Interviewer: The target is the ribonuclease P protein component from Blochmannia.

Target sequence: MNRKFLPKRARLLNLNEFIFVFQKPERVKTTGITLFSRSNRLGYPRIGLAISKKYVKYAHERNRIKRHIRETFRTCQHNLLAKDFVLTIRSKEIIYYKNKTLIQELEKLWYHHLC

Starting nanobody sequence: QVQLVESGGGLVQPGGSLRLSCVASGFTDDDDTIILYGWFRQAPGKEREGLSRILIIGSDITSYSDSVKGRFTISRDNAKNTVYLQMNSLKPEDTAVYYCARLSSLGGETLKFDYWGQGTQVTVSS

Backbone model:
């Protein structure tokens, strides 16, 4: 199977792109994650990540969580609504999730936003 | 009561450096609060100019105007509720009153900074 990469066009990178979401956000929460979203006019979904050092102290843990977020988003992106998403972490507990559990929680968030 | 207090202004020679501080107090922020700070300046007879912004949402996301990019750096210390502006390679045209501002309600329809500090004077002169 070819690896799928999350292209740069599908990422929120600059401050104005994040602000766009936060002007009129919709929210979906789990026990440790808040997913903000706002419809865009691009015809495809985009994602920005905001993982606090307050909740996820070590860089390798933040990178592990980021990889799973990007991988689950990339896998379902063709079925998602055309929205800009921002994912934030709100709990230290997420670092103790096994990879399987973390993936399942992320998939629940994306499932909420399928076409 | 909420307030922003700037400090660190003064007189400096061209090519010099200053670090401005903006201490925020009285805000009731929780872990879900999304915070936007900005640095602005106003010289006599000129309109207020936006210089830099920092969006605090877990990671800090920053932006700079073209007039200061590469010379000025915005940063923060969350433990001290303080936002900084490091100003390097100062020029006479950087002479102005510098203001710190905060947007209190990011979820609103307008991005209007609604809380402002008193300002601190920066003078760059030989």
């Amino acid at each position: 199977m070819n690896r799928k990469f999350l292209p740069k066009r599908a990422r929120l990178l600059n401050l104005n792109e994040f602000i766009f979401v936060f002007q009129k956000p919709e929210r979906v929460k789990t026990t440790g994650i808040t997913l903000f979203s706002r419809s865009n006019r691009l015809g495809y979904p985009r994602i920005g990540l905001a993982i606090s050092k307050k909740y996820v102290k070590y860089a390798h843990e933040r990178n592990r969580i980021k990889r799973h977020i990007r991988e689950t988003f990339r896998t379902c992106q063709h079925n998602l609504l055309a929205k800009d998403f921002v994912l934030t972490i709100r709990s230290k507990e997420i670092i103790y999730y096994k990879n399987k559990t973390l993936i399942q929680e992320l998939e629940k968030l994306w499932y909420h936003h399928l076409c | 009561q909420v307030q922003l207090v700037e400090s660190g202004g003064g007189l400096v020679q061209p090519g010099g450096s200053l670090r401005l501080s903006c201490v925020a107090s009285g805000f009731t922020d929780d872990d879900d609060t999304i915070i936007l700070y900005g640095w602005f300046r106003q010289a006599p007879g000129k309109e207020r100019e936006g210089l830099s912004r920092i969006l605090i949402i877990g990671s800090d996301i920053t932006s700079y105007s073209d007039s200061v990019k590469g010379r000025f750096t915005i940063s923060r210390d969350n433990a001290k509720n303080t936002v900084y502006l490091q100003m390097n390679s100062l020029k006479p045209e950087d002479t102005a009153v510098y203001y710190c501002a905060r947007l209190s309600s990011l979820g609103g329809e307008t991005l209007k900074f609604d809380y402002w500090g008193q300002g601190t004077q920066v003078t760059v002169s030989s």

Designer: The structures and binding effects here are all computed, and would need experiments to confirm them.

Interviewer: Does I57V reduce how well the binder holds onto the target?

Designer: No, the predicted hold is about the same, so the starting design remains our template, the best design so far. Ile57 in CDR2 rests against the target's Phe18, Phe22 and Ala50. The shorter valine keeps only Phe22, but the binder's Ser59 takes up Ala50, which may compensate.

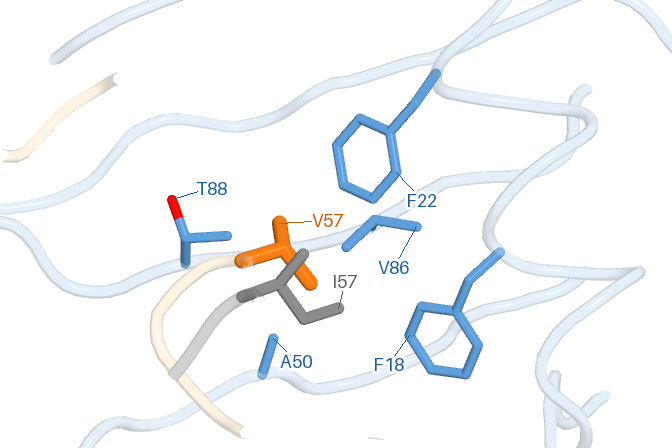
I57V beside target Phe18, Phe22 and Ala50, with the old side chain gray, the new one orange and target residues blue. Throughout, dashed lines are the polar contacts of just the one model drawn; the description keeps to bonds found in a majority of the models.

Interviewer: So if I introduce G58I, does binding go down?

Designer: Yes, predicted binding drops, and Gly58 stays. This CDR2 glycine only grazes the target's Ile51, Ser52 and Lys53. Isoleucine presses against target Ala50, Ile51, Ser52 and Thr88, but the neighboring binder Ile57 loses target Phe18. The added bulk may push the loop out of a better position.

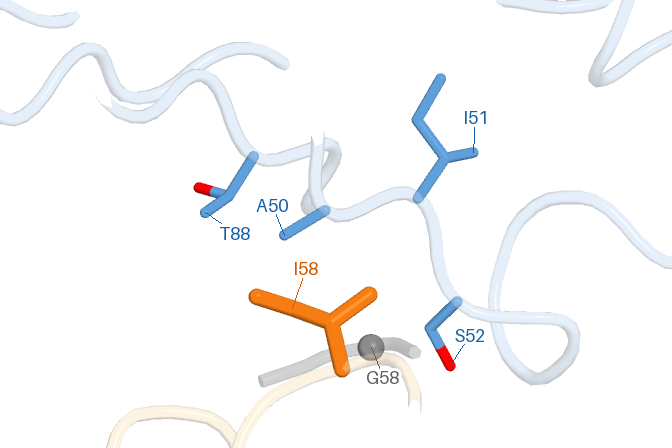
G58I with target Ala50, Ile51, Ser52 and Thr88.

Interviewer: Would L111H strengthen how the binder grips the target?

Designer: No, modelled binding stays roughly where it was, and the template keeps Leu111. This CDR3 leucine lies against the target's helical Ile19 and Gln23, whereas histidine just brushes Gln23. Those leucine contacts appear to contribute little.

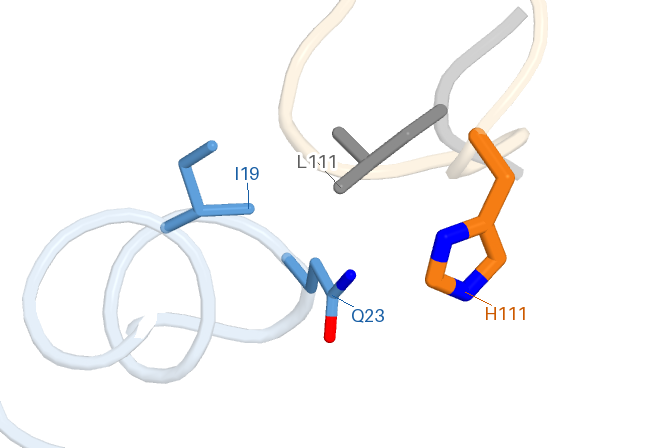
L111H with target Ile19 and Gln23.

Interviewer: Does G107E loosen the binder's hold?

Designer: No, the predicted hold becomes firmer, and this mutant becomes the template. Gly107 in CDR3 hardly reaches the target's Phe22 and Gln23. Glutamate extends to target Pro25 and forms a salt bridge with Arg27 on a target strand. The gain plausibly comes from adding packing and a complementary charge where there was no side chain.

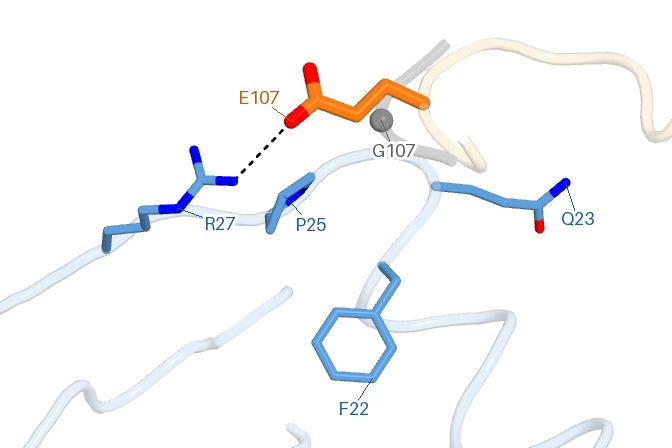
G107E with target Phe22, Gln23, Pro25 and Arg27.

Interviewer: If I add L103V to that, does binding fall?

Designer: No, it is predicted to rise, so L103V joins G107E in the template. Neither residue at this CDR3 position makes lasting contact with the target. Elsewhere, binder Leu36 loses target Ile19 and binder Leu111 loses target Gln23, so the contacts do not explain the gain. An effect on loop shape is possible.

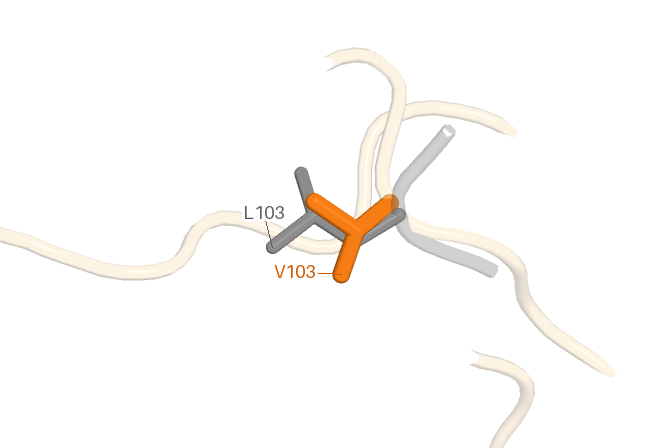
L103V, with no target residue near enough to draw.

Interviewer: Would F113Y tighten the grip?

Designer: No, computed binding is essentially level, and Phe113 stays. Neither aromatic ring at this CDR3 position steadily engages the target, so the added hydroxyl has no evident partner there. Binder Leu36 regains target Ile19, without a clear benefit.

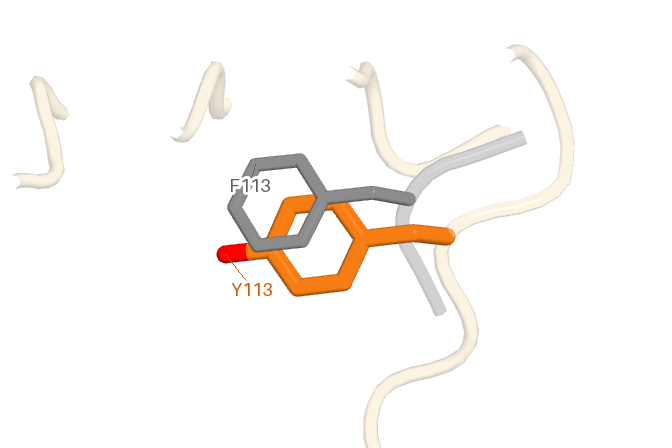
F113Y, with no target residue near enough to draw.

Interviewer: Does L36I reduce the binder's hold on the target?

Designer: Yes, the predicted hold is reduced, so we keep Leu36. In the template, this CDR1 leucine sits against target Leu15. Isoleucine meets target Ile19 instead, and binder Glu107 loses both its Pro25 contact and its Arg27 salt bridge. Branching closer to the backbone may shift how the binder sits, even though size and hydrophobicity are preserved.

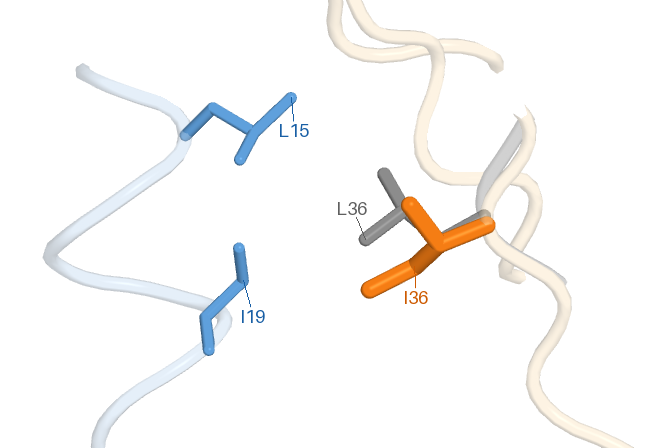
L36I with target Leu15 and Ile19.

Interviewer: So if I introduce S59I, does binding go down?

Designer: No, predicted binding goes up, and the template now carries S59I as well. Ser59 in CDR2 only skims the target's Leu49, Ala50 and Ile51, while isoleucine settles onto Ala50. Binder Leu36 and Leu106 also pick up target Ile19. A nonpolar side chain probably suits the alanine's methyl group better than a small hydroxyl does.

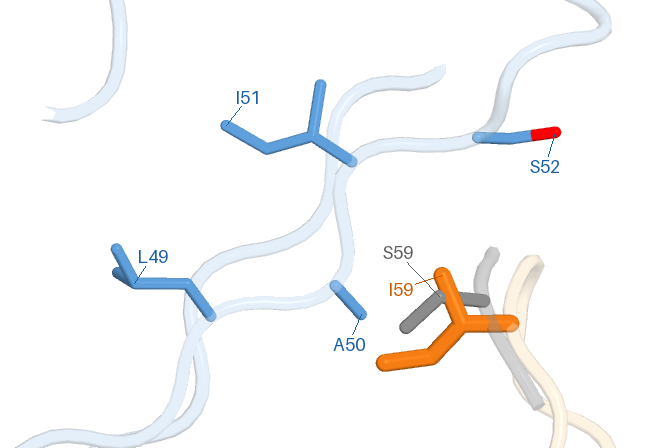
S59I with target Leu49, Ala50, Ile51 and Ser52.

Interviewer: Would D32R strengthen the grip?

Designer: No, binding is expected to stay much the same, and Asp32 remains. This CDR1 aspartate forms a salt bridge with target Arg90. Arginine gives that up and puts a positive charge near target Lys29, while binder Leu106 loses target Ile19. That sounds costly, so the contacts alone do not account for the result. Perhaps water screens these charges enough to make them matter little.

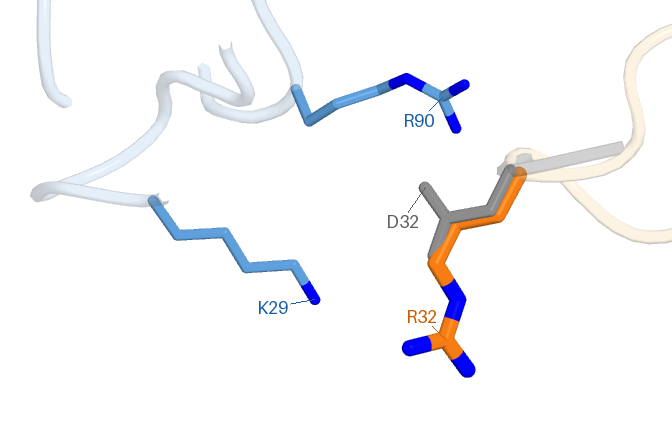
D32R with target Lys29 and Arg90.

Interviewer: Does G58E weaken the hold?

Designer: Yes, the modelled hold is weaker, so Gly58 is retained. In the current template, its backbone hydrogen-bonds to target Ser52. Glutamate trades that bond for packing against target Tyr55, Thr88 and Arg90, plus a salt bridge to Arg90. Binder Leu55 gains target Ile19 as Leu106 loses it, and binder Ile59 reaches target Ser52. Both a nonpolar and a charged replacement fare worse despite new contacts, which suggests that CDR2 needs glycine's small size or backbone freedom here.

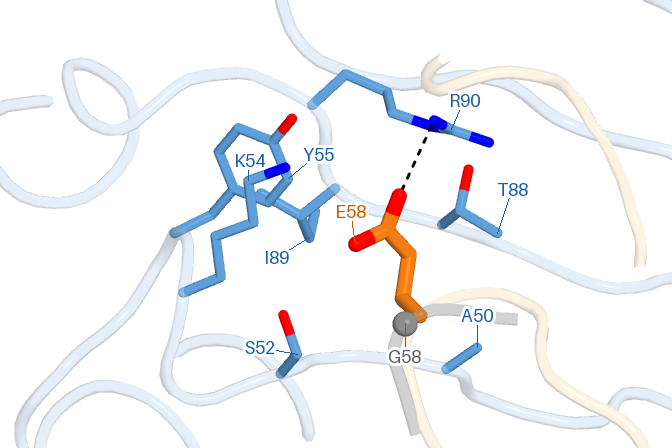
G58E with target residues including Ser52, Tyr55, Thr88 and Arg90.

Interviewer: Would L106T give a stronger grip?

Designer: No, predicted binding stays about where it was, and the template keeps Leu106. This CDR3 leucine covers the target's Ile19 and Phe22. Threonine lets go of Ile19 but still meets Phe22 and hydrogen-bonds to its backbone, possibly an even trade. Target Ile19 also gains binder Leu55 as a partner and loses binder Leu36.

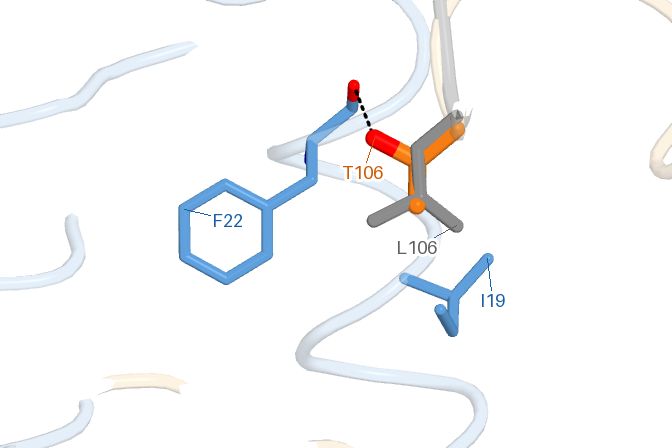
L106T with target Ile19 and Phe22.

Interviewer: Does I59N reduce how well the binder holds on?

Designer: Yes, the computed hold is reduced, and Ile59 stays. Asparagine preserves the contact with target Ala50 and adds a hydrogen bond to the backbone of target Ile51, while binder Leu106 loses target Ile19. An amide must shed water to enter an interface, and the new bond may not repay that cost.

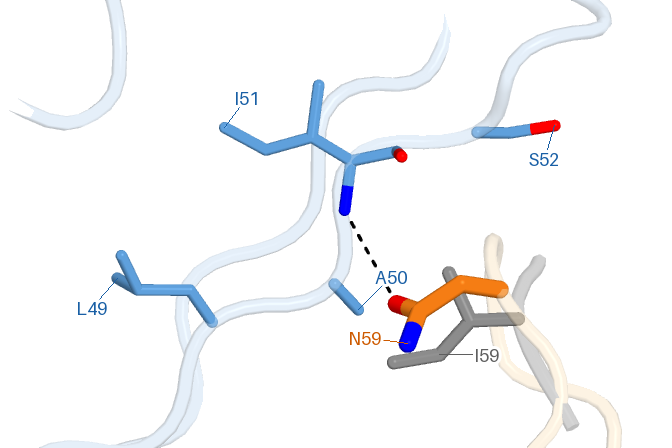
I59N with target Leu49, Ala50, Ile51 and Ser52.

Interviewer: If I make the replacement D30N, does binding drop?

Designer: No, it holds steady in the prediction, so the template is unchanged. Neither aspartate nor asparagine at this CDR1 position has a stable partner on the target, which is consistent with the charge being dispensable.

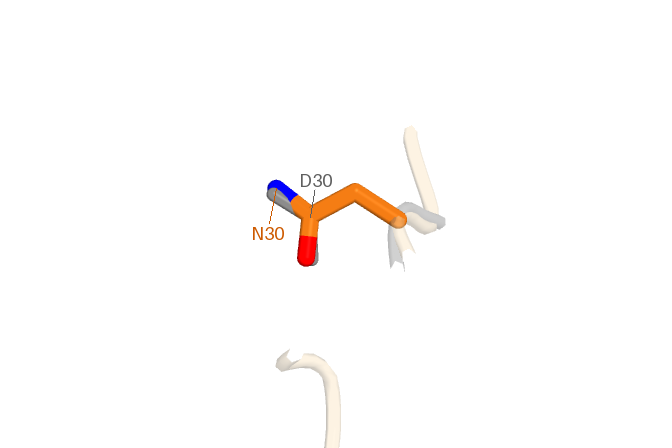
D30N, with no target residue near enough to draw.

Interviewer: Would I59E strengthen how the binder grips the target?

Designer: No, it weakens the predicted grip, and we keep Ile59. Like isoleucine, glutamate lies against target Ala50. It also contacts target Ile51, hydrogen-bonds to that residue's backbone and forms a salt bridge with target Lys66. Binder Leu106 loses target Ile19, but that also happens in mutants with level outcomes. As with asparagine, the likelier penalty is placing a polar group where a nonpolar one fits.

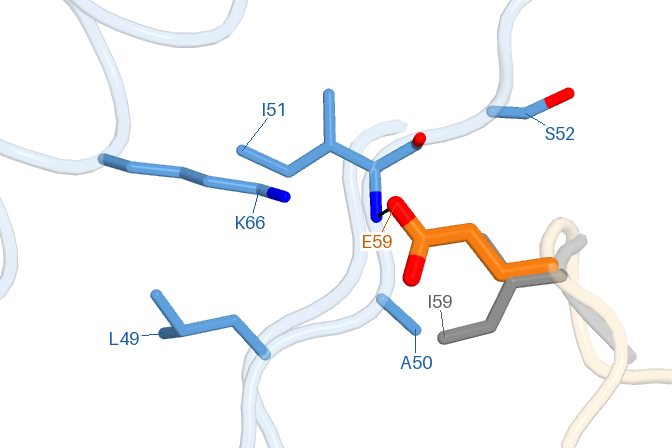
I59E with target residues including Ala50, Ile51 and Lys66.

Interviewer: Does T62A loosen the hold?

Designer: No, the predicted hold is essentially unaffected, and Thr62 stays. Threonine and alanine at this CDR2 position both make only glancing contact with target Leu15, so there seems little to lose by trimming the side chain.

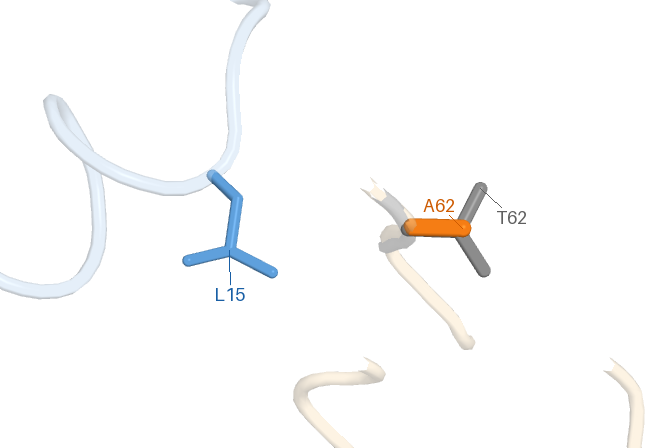
T62A with target Leu15.

Interviewer: Which design comes out best overall?

Designer: The template carrying S59I, L103V and G107E, which is predicted to bind far better than the start and has a confidently modelled interface.

Its sequence: QVQLVESGGGLVQPGGSLRLSCVASGFTDDDDTIILYGWFRQAPGKEREGLSRILIIGIDITSYSDSVKGRFTISRDNAKNTVYLQMNSLKPEDTAVYYCARVSSLEGETLKFDYWGQGTQVTVSS

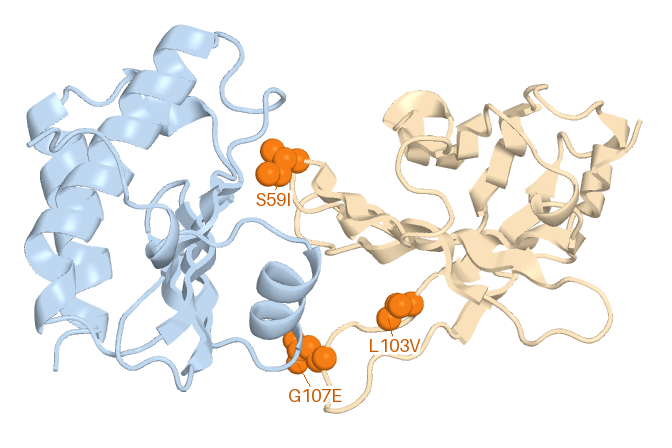
The whole final complex, with the target pale blue, the binder pale orange and the side chains changed by S59I, L103V and G107E as orange spheres.

Interviewer: What does this target want from a binder?

Designer: The predictions favor hydrophobic cover over the target's helical Leu15, Phe18, Ile19 and Phe22. The binder supplies it mainly through Ile34, Leu36, Leu55, Ile57, Ile61, Leu106 and Leu111. Shape seems to matter at position 36, where leucine is preferred to isoleucine, while 57, 106 and 111 tolerate the replacements tried. The others are untested.

Around that patch, the predictions favor binder Glu107 reaching target Pro25 and Arg27, nonpolar Ile59 against target Ala50, and Gly58 beside target Ser52. They also prefer valine to leucine at binder position 103, away from direct contact. Binder Asp31 and Asp32 pair with target Lys54 and Arg90, although the former is untested and the latter accepts a charge reversal.

They disfavor bulky side chains at binder position 58, and asparagine or glutamate in place of Ile59, even when these add hydrogen bonds or salt bridges.